Nanobody substitutions against a DUF1330 protein

The target is a DUF1330 domain-containing protein from Bradyrhizobium.

Target sequence: MPKAYWIVHVTVHNEARYPEYLAAAMPVFEKYGANFIVRNGPYEVVEGATRQRNFVIEFKDRTTAMKCYTCADYQAAKAIRQKYSDGDFVIIDGPE

Starting nanobody, numbered sequentially along the chain: EVQLLESGGGEVQPGGSLRLSCAASGFTMSKYVMSWYRQAPGKQREWVSVILVDGGASYAESVKGRFTISRDNAKNTLYLQMSSLRAEDTAVYYCARQPLTVGYNGKKSWGQGTLVTVKP

Backbone model:
């Protein structure tokens, strides 16, 4: 089974409150074996645009990546995230 | 070196109360977001509560109205006041500092935990 990824771009509007989301989401990421292979590192935009914070999160397979997103606990964390930020989330298969 | 030492766990009856403490050393707690998590035997760790740098607190739905997170900056200590305890609150409780420096399971970002047992 190929690995799968969340590719995430987020602009945080409320820096003081955003950690509420991070606290709620952490055990969900742990449960589904999320591996943060890019964790908001420094970046340079070489064409087009991106958002303030950028992540690549690796999962065992597409089913696991989708279950992490769709599960009730993550959807509750997402409701918090959307109060304090705007984001673009893509779930995509890796090679082979 | 960052250290987090939980205490205050024990055995209580349903409806009872406990106050958990988490003594911190190696950092100034008031400058960090602090959280409580819990893990029942055979279950995944779950979030309980968070206190933000500005003092704002948030709680998991399952404990809202029953648990209160607070901290005493002079003592560099985090608290979790638990009331109206239920059997499903039985777990090992951990305090944690955000962000975690060795991933979610790194021992330096978590205390050893304190066991709370609510008798059926």
């Amino acid at each position: 089974m190929p690995k799968a990824y969340w590719i995430v771009h987020v602009t945080v509007h409320n820096e003081a409150r955003y950690p509420e989301y991070l606290a709620a989401a952490m055990p969900v990421f742990e449960k589904y074996g999320a591996n943060f292979i890019v964790r908001n590192g420094p970046y340079e935009v070489v064409e087009g645009a991106t958002r303030q914070r950028n992540f690549v999160i690796e999962f065992k397979d597409r089913t696991t990546a989708m279950k992490c997103y769709t599960c009730a606990d993550y959807q509750a964390a997402k409701a918090i995230r959307q109060k304090y930020s705007d984001g673009d989330f893509v779930i995509i298969d890796g090679p082979e | 070196e960052v250290q987090l030492l939980e205490s205050g766990g024990g055995e209580v009856q349903p409806g009872g109360s406990l106050r958990l403490s988490c003594a911190a050393s190696g950092f100034t707690m008031s400058k960090y977001v602090m959280s409580w998590y819990r893990q029942a035997p055979g279950k995944q760790r779950e979030w309980v509560s968070v206190i933000l740098v500005d003092g704002g607190a948030s709680y998991a739905e399952s404990v809202k109205g029953r648990f209160t997170i607070s901290r005493d900056n002079a003592k560099n200590t985090l608290y979790l006041q638990m009331s109206s305890l239920r059997a499903e609150d039985t777990a090992v409780y951990y305090c944690a500092r955000q962000p975690l420096t060795v991933g979610y399971n790194g021992k330096k970002s978590w205390g050893q935990g304190t066991l709370v047992t609510v008798k059926p």

All structures and binding effects described here are predicted by computation, and none has been measured.

1. Is S58Y likely to make the starting binder stickier toward the target? Result: No, likely far less sticky. In CDR2, the binder's S58 lies against target E20 and forms a hydrogen bond with it. With tyrosine there, the complex cannot be modelled reliably. Tyrosine keeps a hydroxyl but carries it at the end of a large ring, probably too far out to serve the same purpose. The starting design remains the baseline.

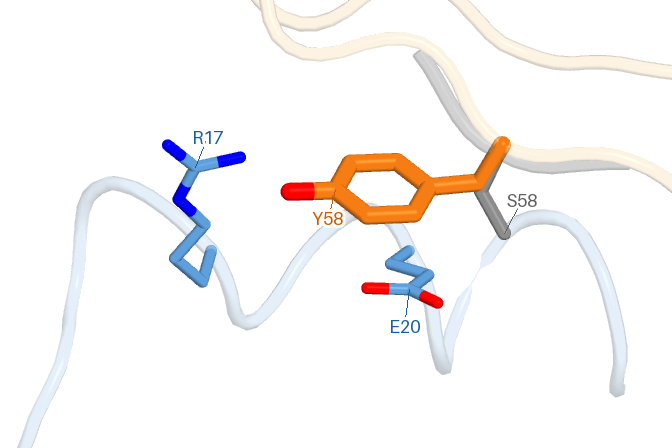
S58Y on the earlier design's pose near target R17 and E20, with the old side chain gray, the new one orange and target residues blue. Dashes in these pictures mark polar contacts in a single prediction; some don't hold up in repeat predictions, and the text doesn't count them.

2. Is L52H + N105R predicted to bring about stronger binding than the baseline's? Result: No, predicted binding weakens sharply. The binder's L52, in CDR2, rests on target R17 and P19, while N105, in CDR3, has no consistent partner. The candidate has no dependable placement on the target. Exchanging a nonpolar contact for a polar ring is a plausible cause, but the new arginine's effect cannot be separated from it.

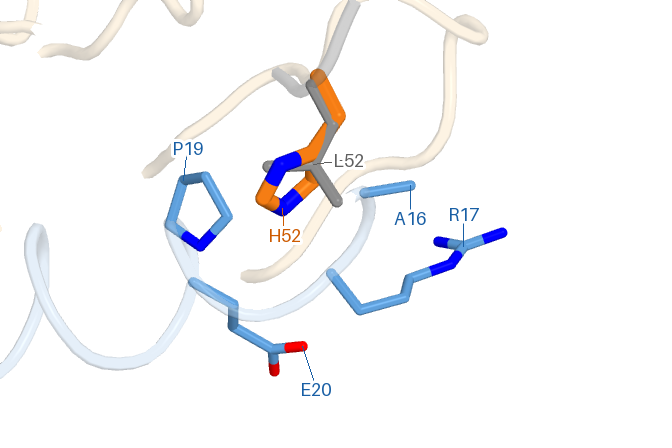
L52H on the earlier design's pose, with target A16, R17, P19 and E20.

3. Is the V50Y variant expected to be a stronger binder? Result: No, it is expected to be much weaker. The binder's V50, in CDR2, sits against E20 and A23 on a target helix. The tyrosine version yields no trustworthy complex, which suggests that a space suited to valine cannot take an aromatic ring.

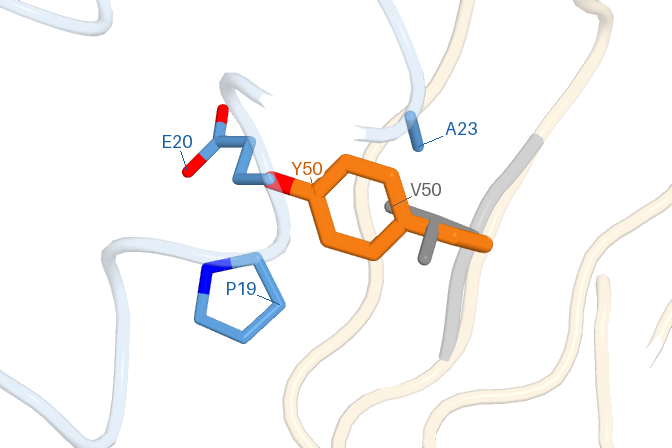
V50Y on the earlier design's pose, with target P19, E20 and A23.

4. Is V102F likely to make the binder stickier? Result: Yes, likely stickier. In CDR3, V102 makes no lasting contact, whereas F102 reaches target Y21, L22, A25, F29 and F36. The larger ring probably helps by covering hydrophobic surface that valine leaves unused. Elsewhere, binder W47 gains a contact with target I80, and binder L100 loses its contact with target M26. V102F joins the baseline.

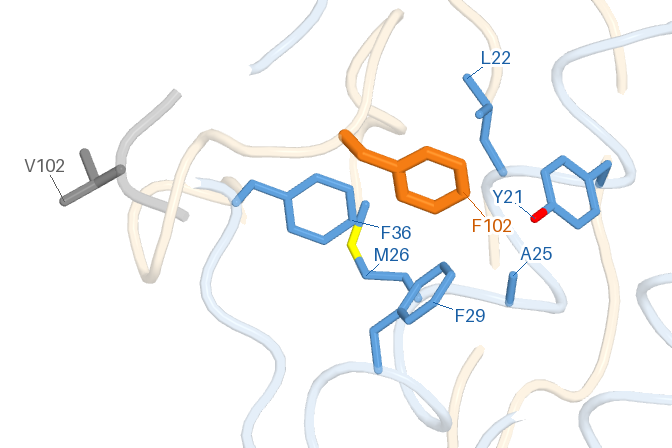
V102F with the old binder laid onto the new pose, among target Y21, L22, A25, M26, F29 and F36.

5. Does L52Y + Y104E bring about stronger predicted binding? Result: No, predicted binding falls steeply. In the baseline, binder L52 lies on target R17 and P19, and Y104 in CDR3 only grazes target R39. No reliable binding arrangement emerges for the candidate. Tyrosine may be too bulky for the leucine's place, though trading a CDR3 ring for a negative charge could also contribute.

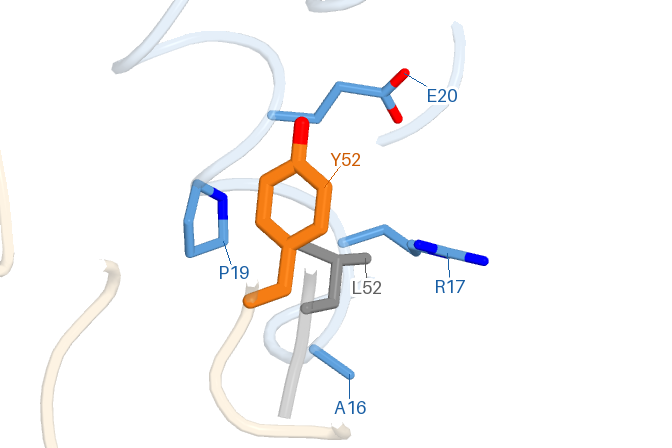
L52Y beside target A16, R17, P19 and E20.

6. Is the F102W variant predicted to be a stronger binder? Result: No, it is predicted to bind about as well. Tryptophan keeps the contacts with target L22 and F36 and exchanges Y21, A25 and F29 for M26 and R39. Binder W47 also leaves target I80. The patch seems to accept either aromatic side chain, with no net reward for extra size, so F102 stays.

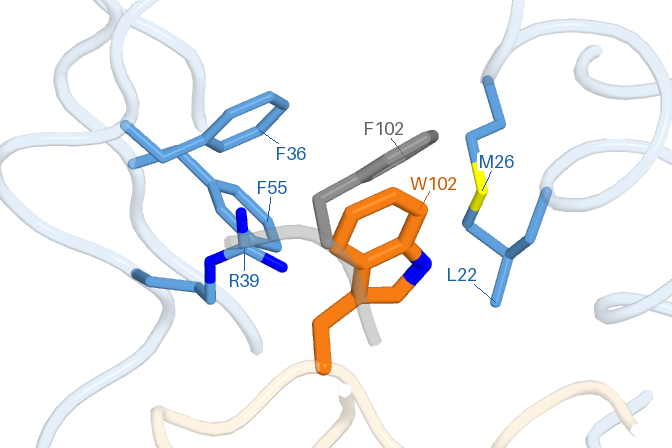
F102W with the old binder laid onto the new pose, near target L22, M26, F36, R39 and F55.

7. Is Q98F likely to make the binder stickier? Result: No, likely unchanged. In CDR3, Q98 touches target A23, and F98 extends this to P19 and L22. The binder shifts, however: its L100 regains target M26, while its F102 loses target Y21, L22 and A25. What one ring gains may be cancelled by what the other gives up. The baseline keeps Q98.

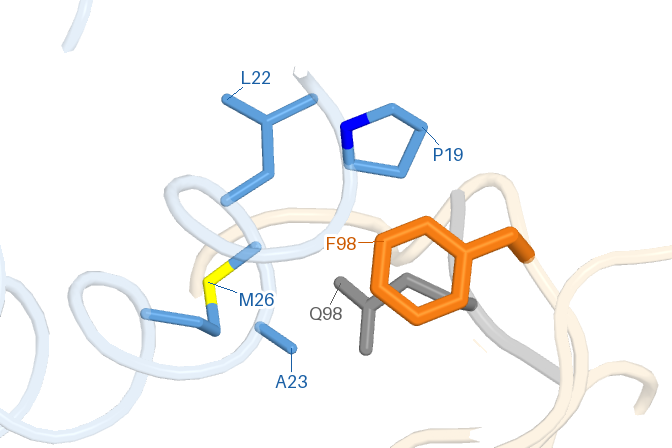
Q98F beside target P19, L22, A23 and M26.

8. Is T101D + K108I expected to bring about stronger binding than the baseline's? Result: Yes, stronger binding is predicted. Both positions are in CDR3. T101 brushes target L22, N40 and F55, and D101 is similarly peripheral, near target N40 and R53. K108 has no stable partner, but I108 settles against target M26, as does binder W110. Binder Y104 gains target G41 and P42, while F102 loses target Y21 and A25. Nonpolar packing around the methionine is a reasonable explanation, although neither substitution is tested alone. Both enter the baseline.

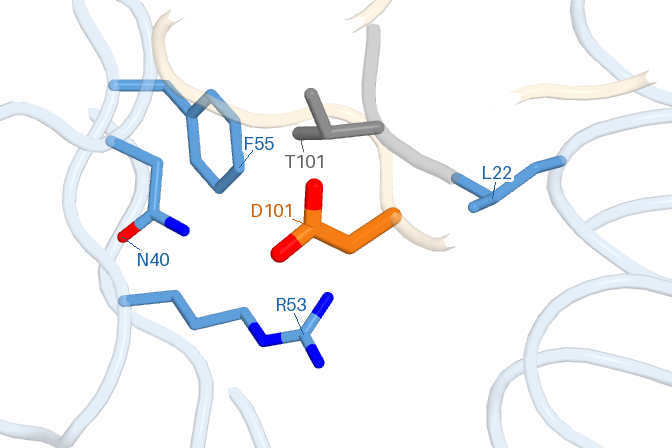
T101D with target L22, N40, R53 and F55.

9. Is the S58T + G103D variant modelled as a stronger binder? Result: No, it is modelled as weaker. Binder T58 preserves serine's hydrogen bond to target E20. In CDR3, G103 only skims target R39 and N40, whereas D103 meets target N40, R53 and F55 and forms a salt bridge with R53. Meanwhile, the salt bridge from binder R45 to target E30 disappears, along with the contact from binder L52 to target P19. These losses may outweigh the new charge pair, and neither substitution is kept.

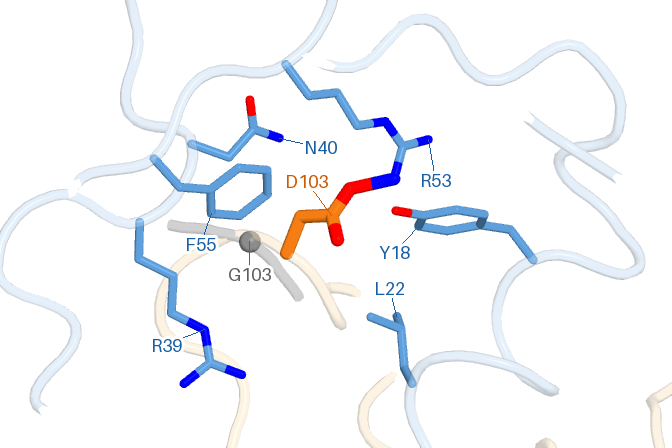
G103D with target Y18, L22, R39, N40, R53 and F55.

10. Is Q98F likely to make the binder stickier now that the baseline carries D101 and I108? Result: Yes, likely stickier. F98 retains glutamine's contact with target A23 and adds L22, and binder F102 gains target P19. Unlike in candidate 7, F102 gives up nothing, so the two rings appear able to share the helix surface in this version of the loop. The value of a substitution can depend on its neighbours. Q98F is carried forward.

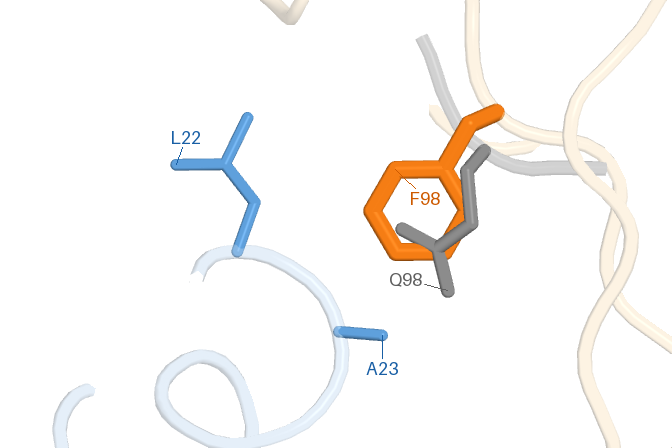
Q98F beside target L22 and A23.

11. Does L52N bring about stronger computed binding? Result: No, computed binding weakens greatly. Where leucine lies against target R17 and P19, asparagine makes only glancing contact with A16 and P19. Binder R45 also loses its salt bridge to target E30. This substitution isolates position 52, and because asparagine is branched like leucine but smaller and polar, it suggests that the site needs a well-fitted hydrophobic group.

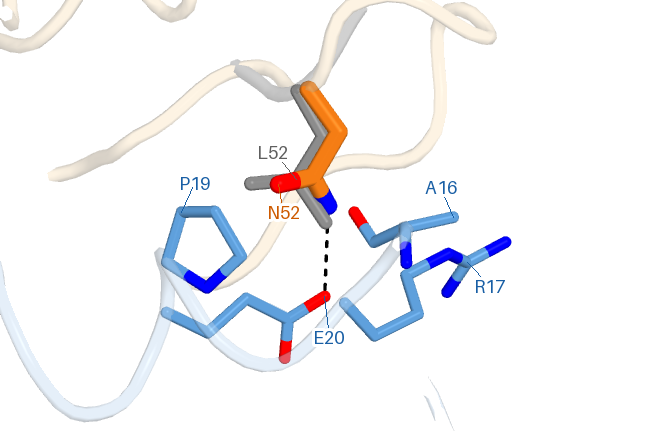
L52N with target A16, R17, P19 and E20.

12. Is the Y104W + I108L variant predicted to be a stronger binder? Result: No, it is predicted to be weaker. Binder Y104 covers the target loop at N40, G41 and P42, while W104 holds only G41 and P42. Binder L108 scarcely reaches target M26, against which isoleucine sits firmly. Both substitutions are chemically conservative, yet each thins a contact, and either could account for the decline.

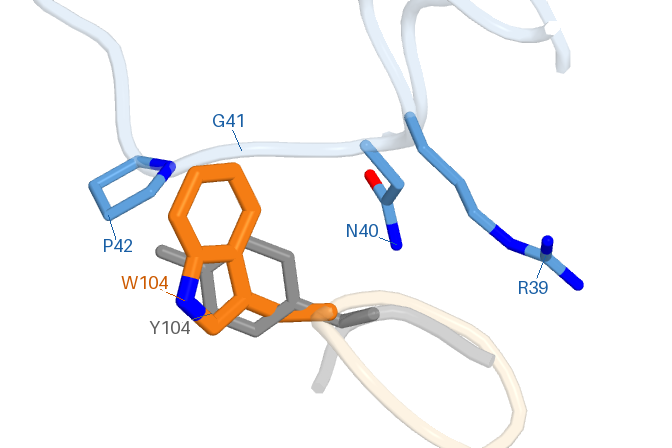
Y104W beside target R39, N40, G41 and P42.

13. Is L52A + D54Q likely to make the binder stickier? Result: No, likely far less sticky. In CDR2, alanine replaces leucine's hold on target R17 and P19 with a faint touch on A16 and P19, and neutral Q54 loses aspartate's salt bridge to target R17. The binder shifts, bringing its V50 to target P19, its P99 to target M26 and its L100 backbone into a hydrogen bond with target R39. Framework residues Y37, Q44 and R45 lose target M26, K31 and E30, respectively. The original CDR2 pair thus seems to help position the whole binder.

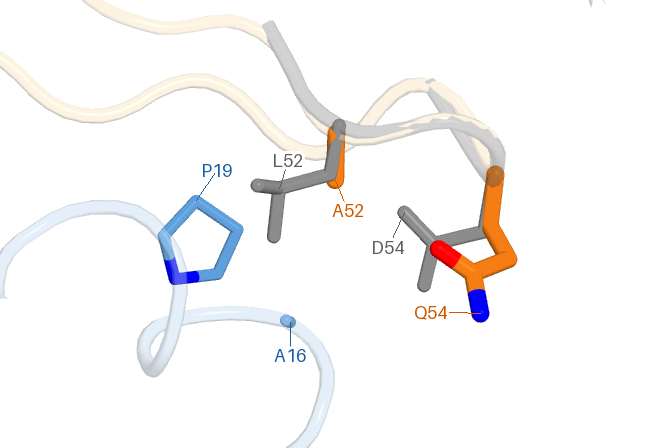
L52A + D54Q with the old binder laid onto the new pose, near target A16 and P19.

14. Is M29L expected to bring about stronger binding? Result: No; predicted binding roughly matches the baseline's. Neither side chain at this CDR1 position engages the target consistently, which probably explains the tolerance. Binder Y104 loses target N40 without an evident penalty. M29 is retained.

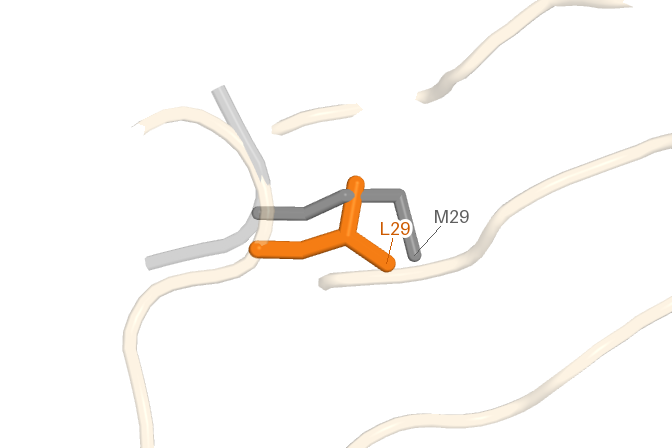
M29L, with no target residue close enough to be drawn.

15. Is the V33I variant predicted to be a stronger binder? Result: No, it is predicted to be weaker. Valine and isoleucine at this CDR1 position both rest on target P19, so the contacts do not explain the difference. The baseline keeps V33.

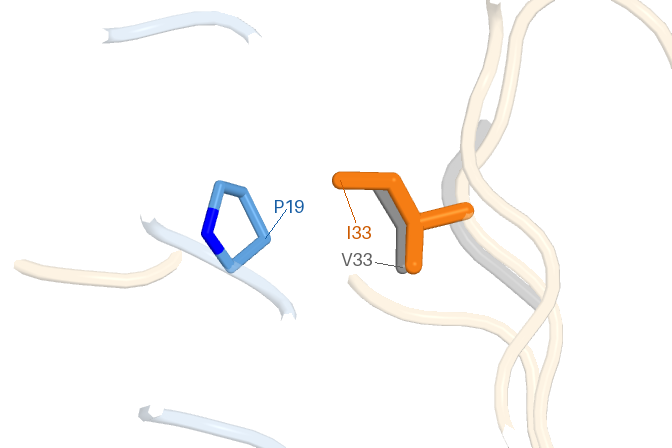
V33I beside target P19.

16. Is V50Y likely to make the present baseline, with its altered CDR3, stickier? Result: No, likely much less sticky. Tyrosine keeps valine's contact with target A23 but loses E20, and the binder moves. Its L52 picks up target E20 and its F102 picks up target M26 and F29. In the framework, Y37 loses both its hydrogen bond to the target A23 backbone and its contact with M26, and Q44 leaves target K31. As in candidate 3, the ring appears too large for this site.

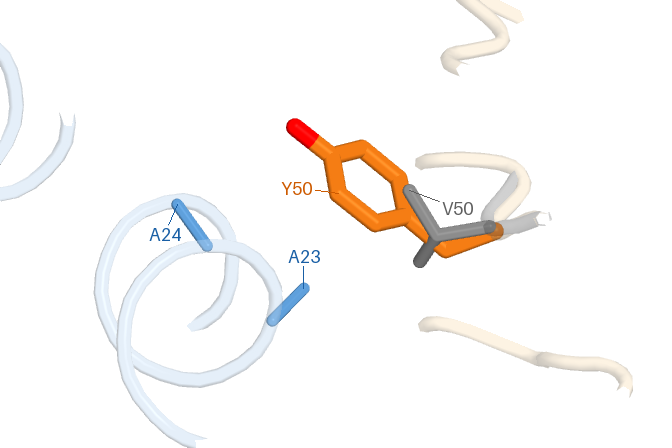
V50Y with the old binder laid onto the new pose, near target A23 and A24.

17. Does L52D + Y104W bring about stronger predicted binding than the baseline's? Result: No, predicted binding weakens severely. In the baseline, binder L52 covers target R17 and P19, and Y104 covers target N40 through P42. The candidate cannot be placed with any certainty. Aspartate might seem a natural partner for the target's arginine, but it removes the nonpolar surface that position 52 appears to need. Y104W may share the responsibility, and neither substitution is adopted.

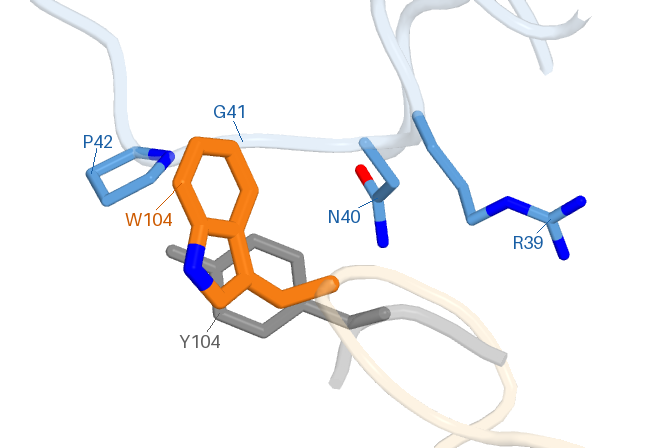
Y104W with target R39, N40, G41 and P42.

The best design is candidate 10, which carries Q98F + T101D + V102F + K108I. It is predicted to bind far better than the starting nanobody, and its interface is modelled with confidence.

Final sequence: EVQLLESGGGEVQPGGSLRLSCAASGFTMSKYVMSWYRQAPGKQREWVSVILVDGGASYAESVKGRFTISRDNAKNTLYLQMSSLRAEDTAVYYCARFPLDFGYNGKISWGQGTLVTVKP

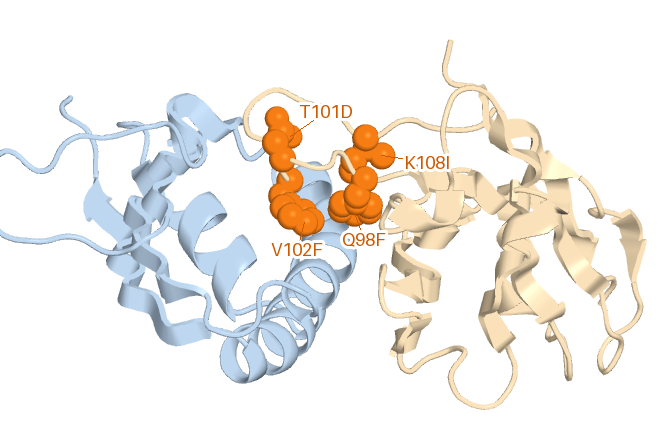
The whole final complex, with the target pale blue, the binder pale orange and the side chains that differ from the start as orange spheres.

Against this target, the predictions favor a binder that covers the nonpolar helical surface from P19 to P27 and pairs with a charge at each end. Binder D54 forms a salt bridge with target R17, and binder R45 forms one with target E30. The framework supplies much of the cover: Y37 bonds to the backbone of target A23 and lies on M26 and P27, W47 meets target A23, A24 and P27, W110 meets target M26, and Q44 rests on target K31. These framework positions are never varied, so their importance is inferred from contacts alone.

In CDR3, the predictions favor hydrophobic side chains that reach the target. Position 102 benefits from an aromatic ring near target L22, with phenylalanine and tryptophan about equal where compared. Phenylalanine at 98 helps once D101 and I108 are present. The favored loop also places I108 on target M26 and Y104 on target N40 through P42.

In CDR1 and CDR2, the predictions favor keeping the compact residues V33, V50 and S58, along with leucine at 52. Avoid tyrosine at 50 or 58 and isoleucine at 33, and leave L52 in place, since every candidate that replaces it is predicted to bind far more weakly. Be wary, too, of new contacts that come at the cost of the R45 salt bridge or the Y37 hydrogen bond.